How does a small protein hold a surface whose charges change sign from one patch to the next? This site offers arginines and lysine on helices, acidic side chains on strands, and between them loops carrying glycines, histidines and an exposed tryptophan. A binder has to answer each patch with the right charge and still find something to rest against where there is little side chain to hold. The target is an SMI1/KNR4 family protein from bacteria, and the binder is a 90-residue minibinder. Every structure and every verdict here is inferred from a computed model of the complex, not measured.

Target sequence: MPFPVDPDRIDTAERSLAFRFPPAWRRALQQRNGGEFVLNGEDWSIHPVWDDSDRKRAGRTANHVARETEQARKWHGFPAAAIALANNGHGDLLIVLPGSSSVCRWDHEEALIEEQGDLDPLTLADNDTDD

Starting binder sequence: MSSFNGFISEKTAYRFLSRFGVDDAEELERLARELVERTSRGSMEEKREAFAEAFREFAAYLAERFDLDLEAVEEQADMLIRMYLRRLSR

On the target, Arg55, Lys56, Arg60 and Arg67 supply positive charge, Glu36, Glu42 and Asp43 supply negative charge, and Trp75 and the loop from Asn87 to Asp92 lie between. The binder meets them mainly with its first and fourth helices and the loop before the fourth. The starting design is the first incumbent.

## Leucine 68 to alanine, with methionine 79 to phenylalanine

Q: One mutation trims a loop residue, the other puts an aromatic ring on helix 4. Do leucine 68 to alanine and methionine 79 to phenylalanine, together, help or hurt?

A: They hurt, by a large predicted margin, and the incumbent stays. Leu68 gives a backbone hydrogen bond to the target's Arg55, while Met79 only grazes the target's Glu36 and Ser45. In the variant neither new residue is placed with confidence. Lost bulk at 68 or added bulk at 79 could be to blame, but the pair cannot be separated.

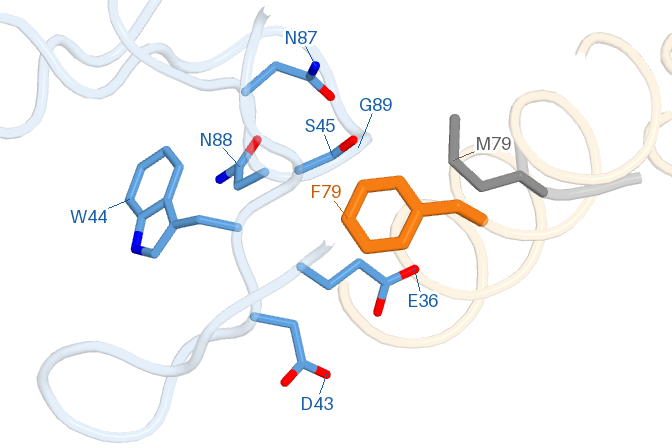
Methionine 79 to phenylalanine, with the old side chain in gray, the new one in orange and target residues including Glu36, Ser45 and Gly89 in blue. Each close-up shows one of several predicted models, with close polar atoms joined by dashes; some don't hold up in repeat predictions, and the text doesn't count them.

## Serine 3 to aspartate

Q: Explain how serine 3 to aspartate, in the loop near the start of the binder, changes binding to the target.

A: It is predicted to leave binding as is, so the incumbent stays. Neither Ser3 nor Asp3 makes a steady contact with the target. A new charge probably matters little where it has no partner.

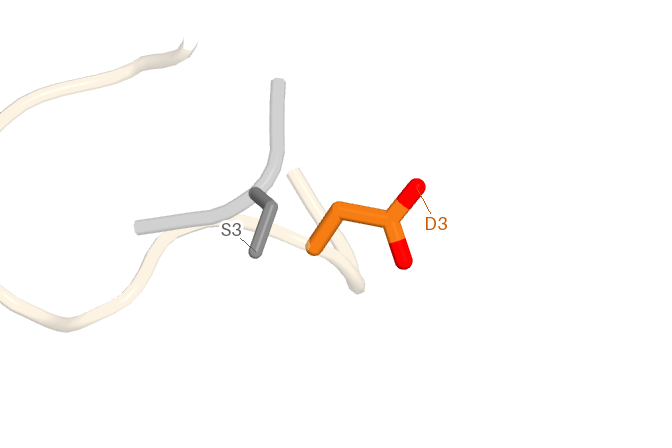
Serine 3 to aspartate, where no target residue is close enough to be drawn.

## Tyrosine 84 to aspartate

Q: Claim: the tyrosine 84 to aspartate variant, changed on helix 4, is a better binder than the incumbent. Agree or disagree?

A: Disagree; it is predicted to bind worse, and the incumbent stays. Tyr84 lies against the target's His90, and the model finds no dependable placement for Asp84. The likely reason is that a small, charged side chain cannot replace an aromatic ring beside a histidine.

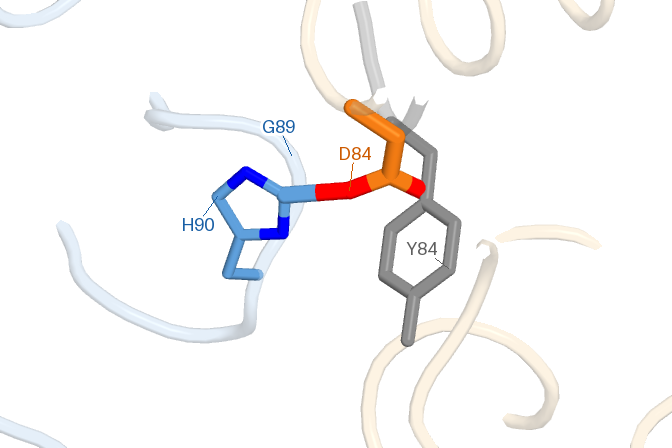
Tyrosine 84 to aspartate, beside the target's Gly89 and His90.

## Aspartate 67 to tryptophan

Q: Would aspartate 67 to tryptophan, in the loop before helix 4, strengthen how the binder grips the target?

A: No, the grip is predicted to weaken, and the incumbent stays. Asp67 holds the target's Arg55 twice, through a salt bridge and a backbone hydrogen bond. Trp67 has no reliable placement. Tryptophan carries no charge to offer an arginine, which probably accounts for the loss.

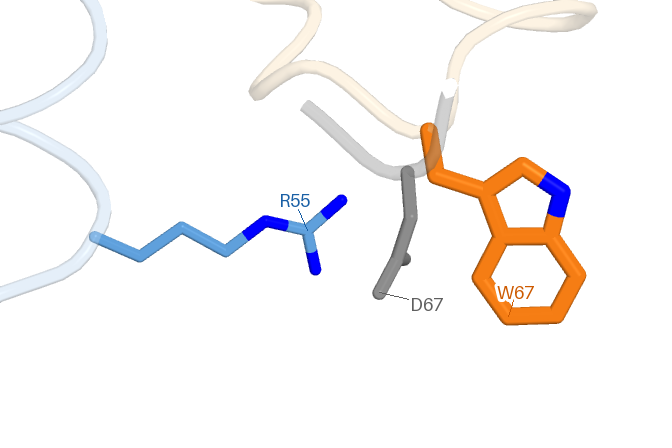
Aspartate 67 to tryptophan, beside the target's Arg55.

## Aspartate 69 to tyrosine

Q: Two positions along the same loop, is the aspartate 69 to tyrosine variant predicted to bind the target more strongly?

A: No, it appears comparable, and the incumbent stays. Asp69 rests against the target's Arg55 and Lys56, and Tyr69 does the same. Elsewhere, the binder's Leu68 loses its backbone hydrogen bond to Arg55 and Glu75 its salt bridge with Lys56. Preserved packing may offset those losses, though the contacts alone do not prove it.

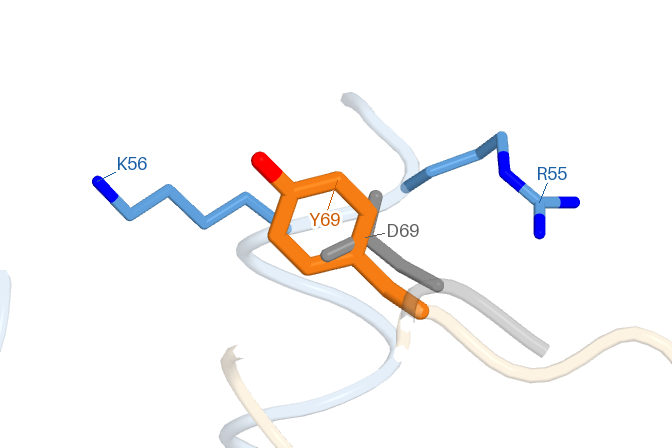
Aspartate 69 to tyrosine, beside the target's Arg55 and Lys56.

## Arginine 15 to tryptophan

Q: On helix 1, would arginine 15 to tryptophan be considered an affinity-maturing change?

A: Yes, it is predicted to mature affinity, and by a large step; this variant becomes the incumbent. Arg15 leans on the target's Trp75, whereas Trp15 spreads over the target's Asn87, Gly89, His90 and Gly91. The binder's Arg87 also gains a hydrogen bond to His90. There are costs: Phe16 leaves Gly89, Arg19 leaves Asn87 and now sits near the like-charged Arg67, and Arg82 loses its salt bridge with Glu36. A broad aromatic surface probably suits a glycine-rich loop better than a charged chain does.

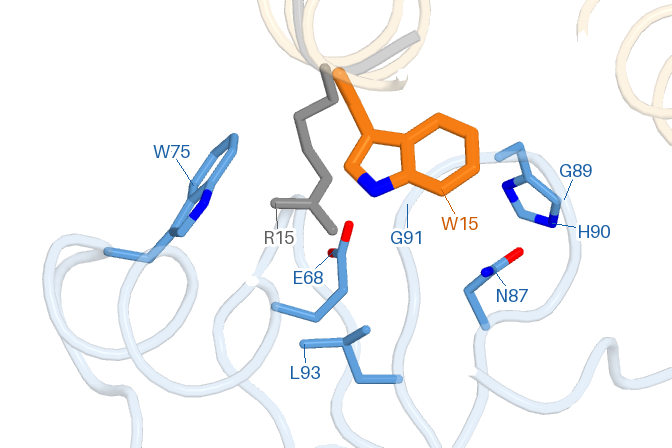
Arginine 15 to tryptophan, beside target residues including Trp75, Asn87, Gly89, His90 and Gly91.

## Lysine 11 to histidine, with aspartate 23 to isoleucine

Q: Do lysine 11 to histidine, on helix 1, and aspartate 23 to isoleucine, in the loop after it, help or hurt as a pair?

A: They hurt, and the predicted loss is large; the incumbent stays. Lys11 rests against the target's Trp75 and His108 and hydrogen-bonds to the backbone of His108. Asp23 forms a salt bridge with the target's Arg67. Neither replacement is confidently placed. Isoleucine cannot pair with an arginine, but the variant does not show how much of the loss belongs to each mutation.

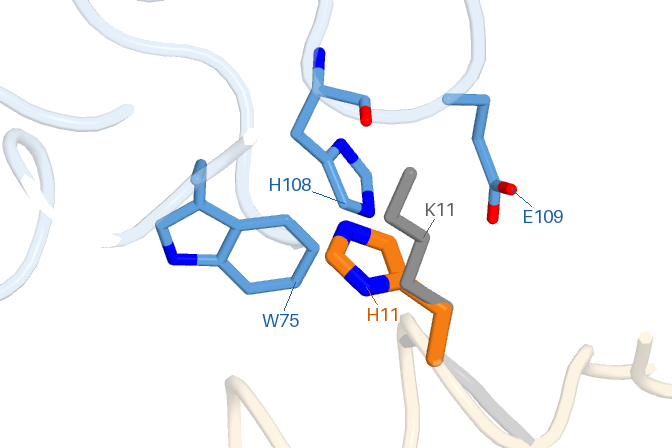
Lysine 11 to histidine, with the variant laid onto the earlier design's pose, beside the target's Trp75, His108 and Glu109.

## Glutamate 71 to valine

Q: Explain how glutamate 71 to valine, at the start of helix 4, changes binding to the target.

A: It is predicted to erode binding, and the incumbent stays. Yet neither Glu71 nor Val71 has a steady contact here. The one recorded loss is distant, the hydrogen bond from the binder's Lys11 to the backbone of the target's His108. Removing a negative charge from a region facing basic residues may matter, but the contacts do not settle it.

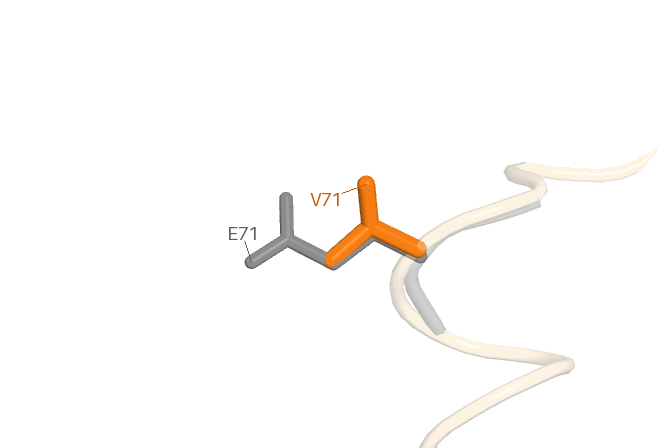
Glutamate 71 to valine, with the old binder laid onto the new pose and no target residue close enough to be drawn.

## Serine 9 to aspartate

Q: Claim: the serine 9 to aspartate variant, changed in the loop before helix 1, is a better binder than the incumbent. Agree or disagree?

A: Disagree; it is predicted to bind far worse, and the incumbent stays. Ser9 hydrogen-bonds to the target's Glu109, while Asp9 sets a second negative charge near it. The binder's Thr12 also loses its hydrogen bond to Glu109, and Trp15 comes away from His90. Repulsion between like charges is the probable cause.

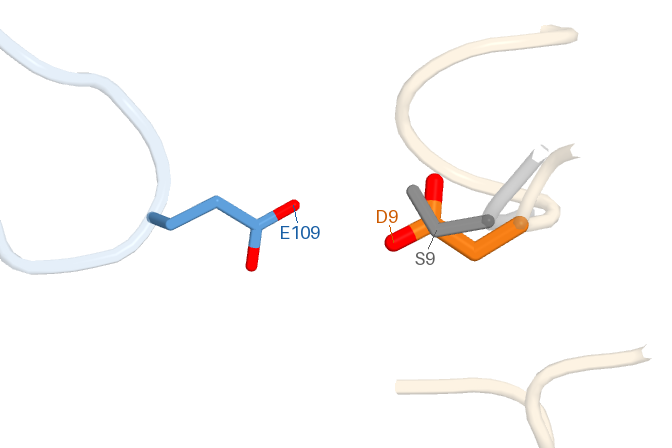
Serine 9 to aspartate, beside the target's Glu109.

## Glutamate 75 to proline

Q: Would glutamate 75 to proline, on helix 4, strengthen how the binder grips the target?

A: No, binding is predicted to stay roughly where it was, and so does the incumbent. Neither Glu75 nor Pro75 touches the target steadily. The pose shifts, though, and the binder loses Asp67's backbone hydrogen bond to Arg55, Tyr84's packing against His90 and Arg87's salt bridge with Glu42. The contacts do not explain why such losses cost so little.

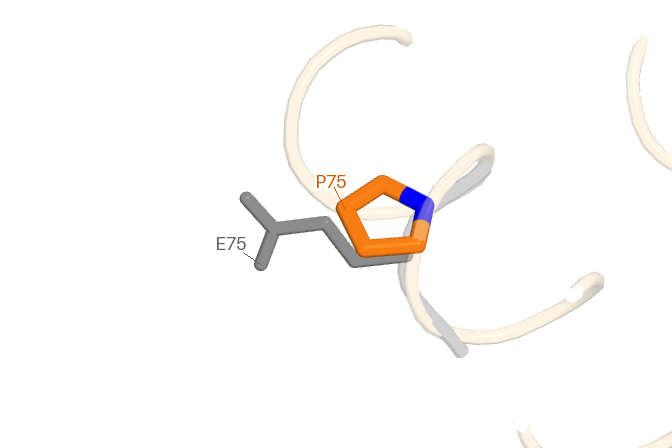
Glutamate 75 to proline, with the old binder laid onto the new pose and no target residue close enough to be drawn.

## Phenylalanine 16 to tyrosine, with aspartate 69 to glycine

Q: Is the variant with phenylalanine 16 to tyrosine, on helix 1, and aspartate 69 to glycine, in the loop, predicted to bind the target more strongly?

A: No, it appears to bind far more weakly, and the incumbent stays. That may surprise, because Tyr16 keeps Phe16's packing against the target's His90 and adds a hydrogen bond to the backbone of Gly89. Asp69's light touch on Arg55 disappears with glycine. The pose shifts as well: the binder's Tyr14 reaches Trp75, but Asp67's backbone bond to Arg55 and Arg87's salt bridge with Glu42 are lost. A gained hydrogen bond evidently does not guarantee a better whole, and the blame cannot be divided.

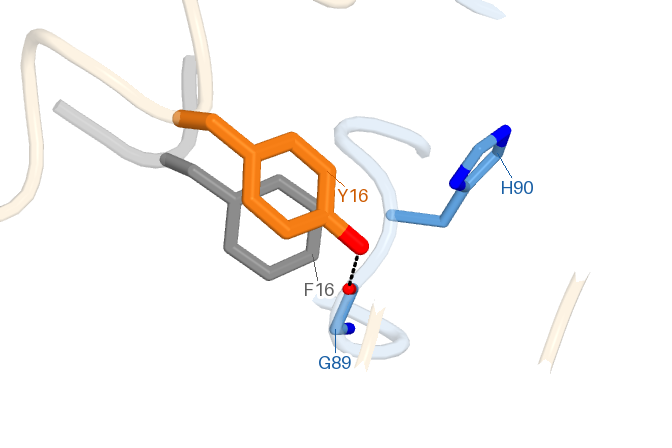
Phenylalanine 16 to tyrosine, beside the target's Gly89 and His90.

## Serine 18 to glutamate, with glutamine 76 to leucine

Q: Would serine 18 to glutamate, on helix 1, and glutamine 76 to leucine, on helix 4, be considered an affinity-maturing change?

A: No, together they are predicted to erode affinity, and the incumbent stays. Ser18 lightly meets the target's Arg67; Glu18 lightly meets Asn63, Arg67, Gln71 and Trp75. Position 76 has only a slight contact with Asn63 before and after. Meanwhile Arg67 loses the backbone hydrogen bond from the binder's Val22 and the salt bridge from Asp23. A new acid near Arg67 may disturb that arrangement, though leucine 76 is not cleared.

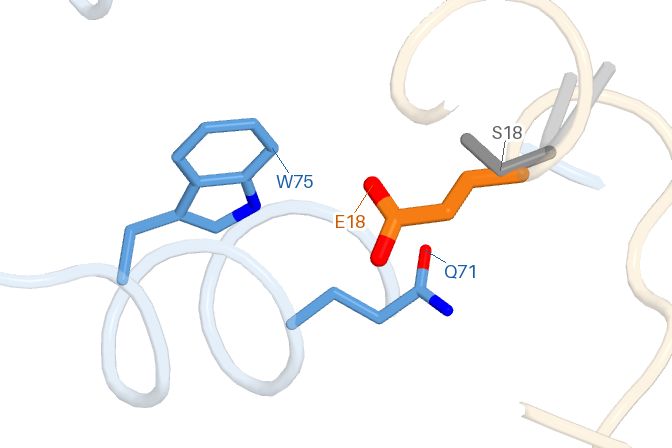
Serine 18 to glutamate, beside the target's Gln71 and Trp75.

## Phenylalanine 16 to leucine, with leucine 88 to alanine

Q: Do phenylalanine 16 to leucine, on helix 1, and leucine 88 to alanine, near the end of helix 4, help or hurt together?

A: They help, plainly, in the prediction, and the pair is carried forward into a new incumbent. Phe16's packing against the target's His90 shrinks to a slight contact between Leu16 and Gly89, while Ala88 newly brushes His90. Around them, the binder's Arg82 pairs with Glu36, Tyr84 gives a backbone hydrogen bond to His90, and Arg86 rests against Asp43; Arg87 loses its hydrogen bond to His90. Smaller side chains may let the neighbors settle better, but neither mutation earns the credit alone.

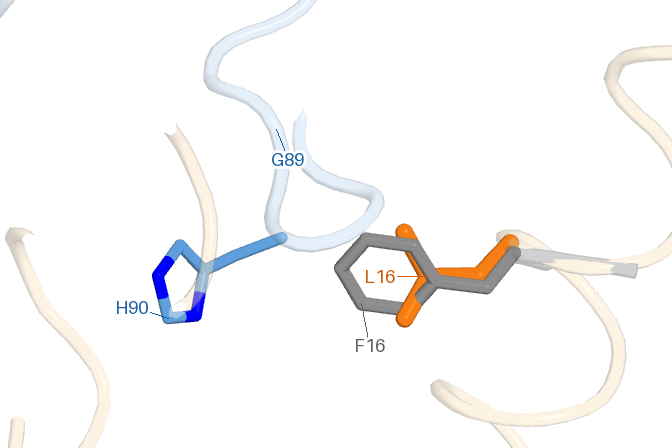
Phenylalanine 16 to leucine, beside the target's Gly89 and His90.

## Methionine 79 to arginine

Q: Explain how methionine 79 to arginine, on helix 4, changes binding to the target.

A: It is predicted to leave binding as is, and the incumbent stays. Met79 grazes the target's Glu36 and Ser45, and Arg79 grazes only Glu36. The binder's Arg82 loses its salt bridge with that same Glu36. The added positive charge probably brings no net gain because an existing one lets go.

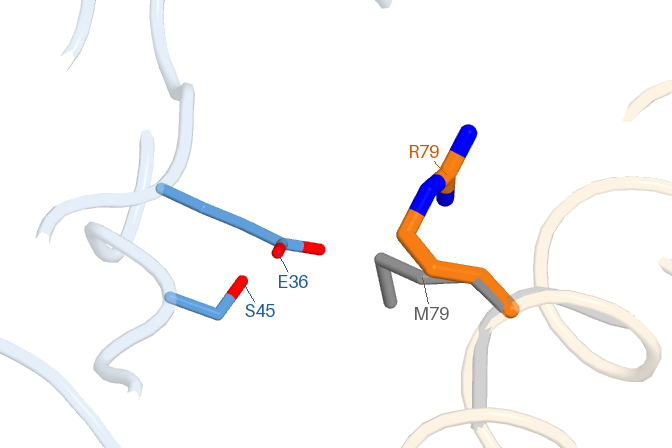
Methionine 79 to arginine, beside the target's Glu36 and Ser45.

## Glutamine 76 to methionine

Q: Claim: the glutamine 76 to methionine variant, changed on helix 4, is a better binder than the incumbent. Agree or disagree?

A: Disagree; it is predicted to be about equal, and the incumbent stays. Gln76 makes slight contact with the target's Gly59 and Asn63, and Met76 adds only a light touch on Arg60. A residue with so small a role probably has little to gain or lose.

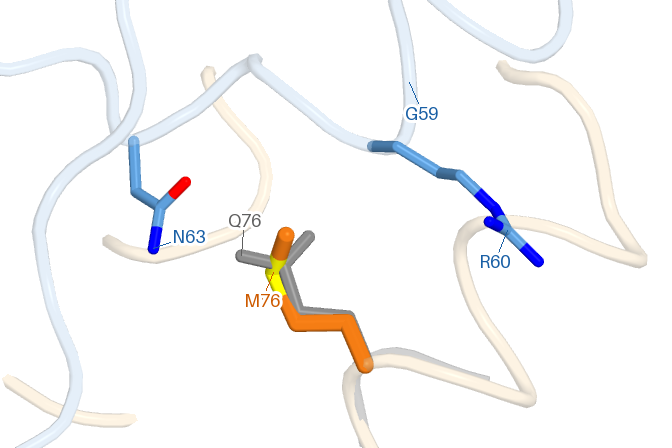
Glutamine 76 to methionine, beside the target's Gly59, Arg60 and Asn63.

## Lysine 11 to tyrosine, with arginine 82 to glycine

Q: Would lysine 11 to tyrosine, on helix 1, and arginine 82 to glycine, on helix 4, strengthen how the binder grips the target?

A: No, the grip is predicted to weaken greatly, and the incumbent stays. Tyr11 still rests against the target's Trp75 and His108 but lacks Lys11's hydrogen bond to the backbone of His108. Gly82 has no side chain to pair with Glu36, as Arg82 does. The binder's Ser9 and Thr12 also lose their hydrogen bonds to Glu109, and Arg86 leaves Asp43. Lost polar and charged contacts fit the result, but the two mutations share it.

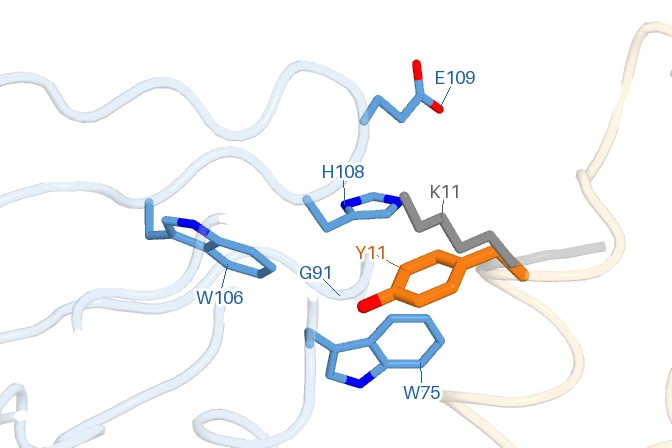
Lysine 11 to tyrosine, beside target residues including Trp75, His108 and Glu109.

## Arginine 19 to glutamine

Q: Is the arginine 19 to glutamine variant, changed on helix 1, predicted to bind the target more strongly?

A: Yes, it appears to bind more strongly, by a plain margin, and it becomes the incumbent. Arg19 has a salt bridge with the target's Glu68 but sits near the like-charged Arg67. Gln19 keeps hold of Glu68 through a hydrogen bond. Relief from repulsion probably outweighs the lost salt bridge.

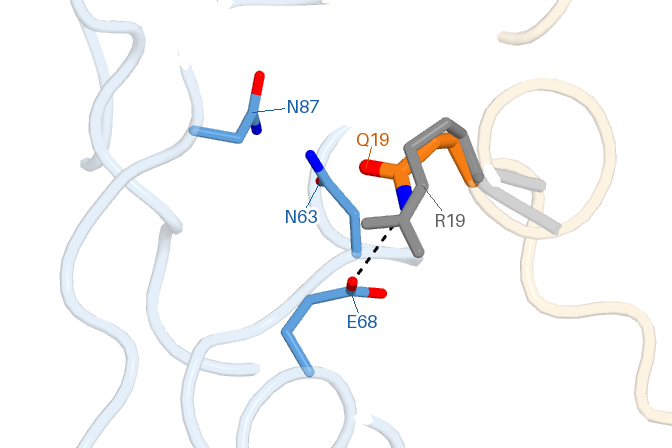
Arginine 19 to glutamine, beside the target's Asn63, Glu68 and Asn87.

## The overall best

This last incumbent is the best design overall, predicted to be far better than the start. It carries tryptophan 15, leucine 16, glutamine 19 and alanine 88.

Final binder sequence: MSSFNGFISEKTAYWLLSQFGVDDAEELERLARELVERTSRGSMEEKREAFAEAFREFAAYLAERFDLDLEAVEEQADMLIRMYLRRASR

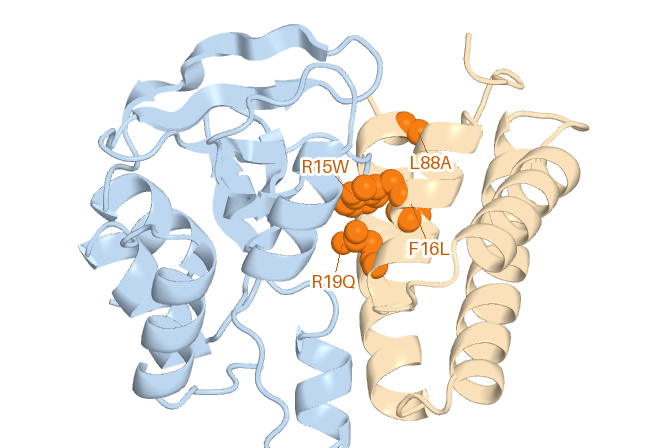
The whole final complex, with the target in pale blue, the binder in pale orange and the side chains that differ from the start as orange spheres.

## What this target wants from a binder

The predictions favor a broad aromatic at position 15, against the target's loop from Asn87 to Gly91, and tyrosine at 84 beside His90. At 19 they favor a neutral polar side chain that reaches Glu68 without crowding Arg67 with more positive charge. Leucine 16 and alanine 88 are favored only as a pair.

Opposite the basic patch, an acid at 67 suits Arg55, and glutamate is favored at 71 for reasons less clear. Asp23 pairs with Arg67, but its only replacement is tested alongside another. Near Glu109, position 9 favors a small, uncharged polar residue over an acid. Lysine at 11 looks valuable, as does arginine at 82 facing Glu36, though the evidence for both comes from paired mutations. Arg86 and Arg87 also face target acids, but are never tested directly.

Positions 3, 75, 76 and 79 tolerate at least one replacement each, as does 69, where tyrosine keeps the packing. That is not a license for any residue: phenylalanine 79, leucine 76 and glycine 69 all occur in losing pairs. Above all, the predictions advise against placing like charges together, or giving up a charged partner for a side chain that cannot replace it.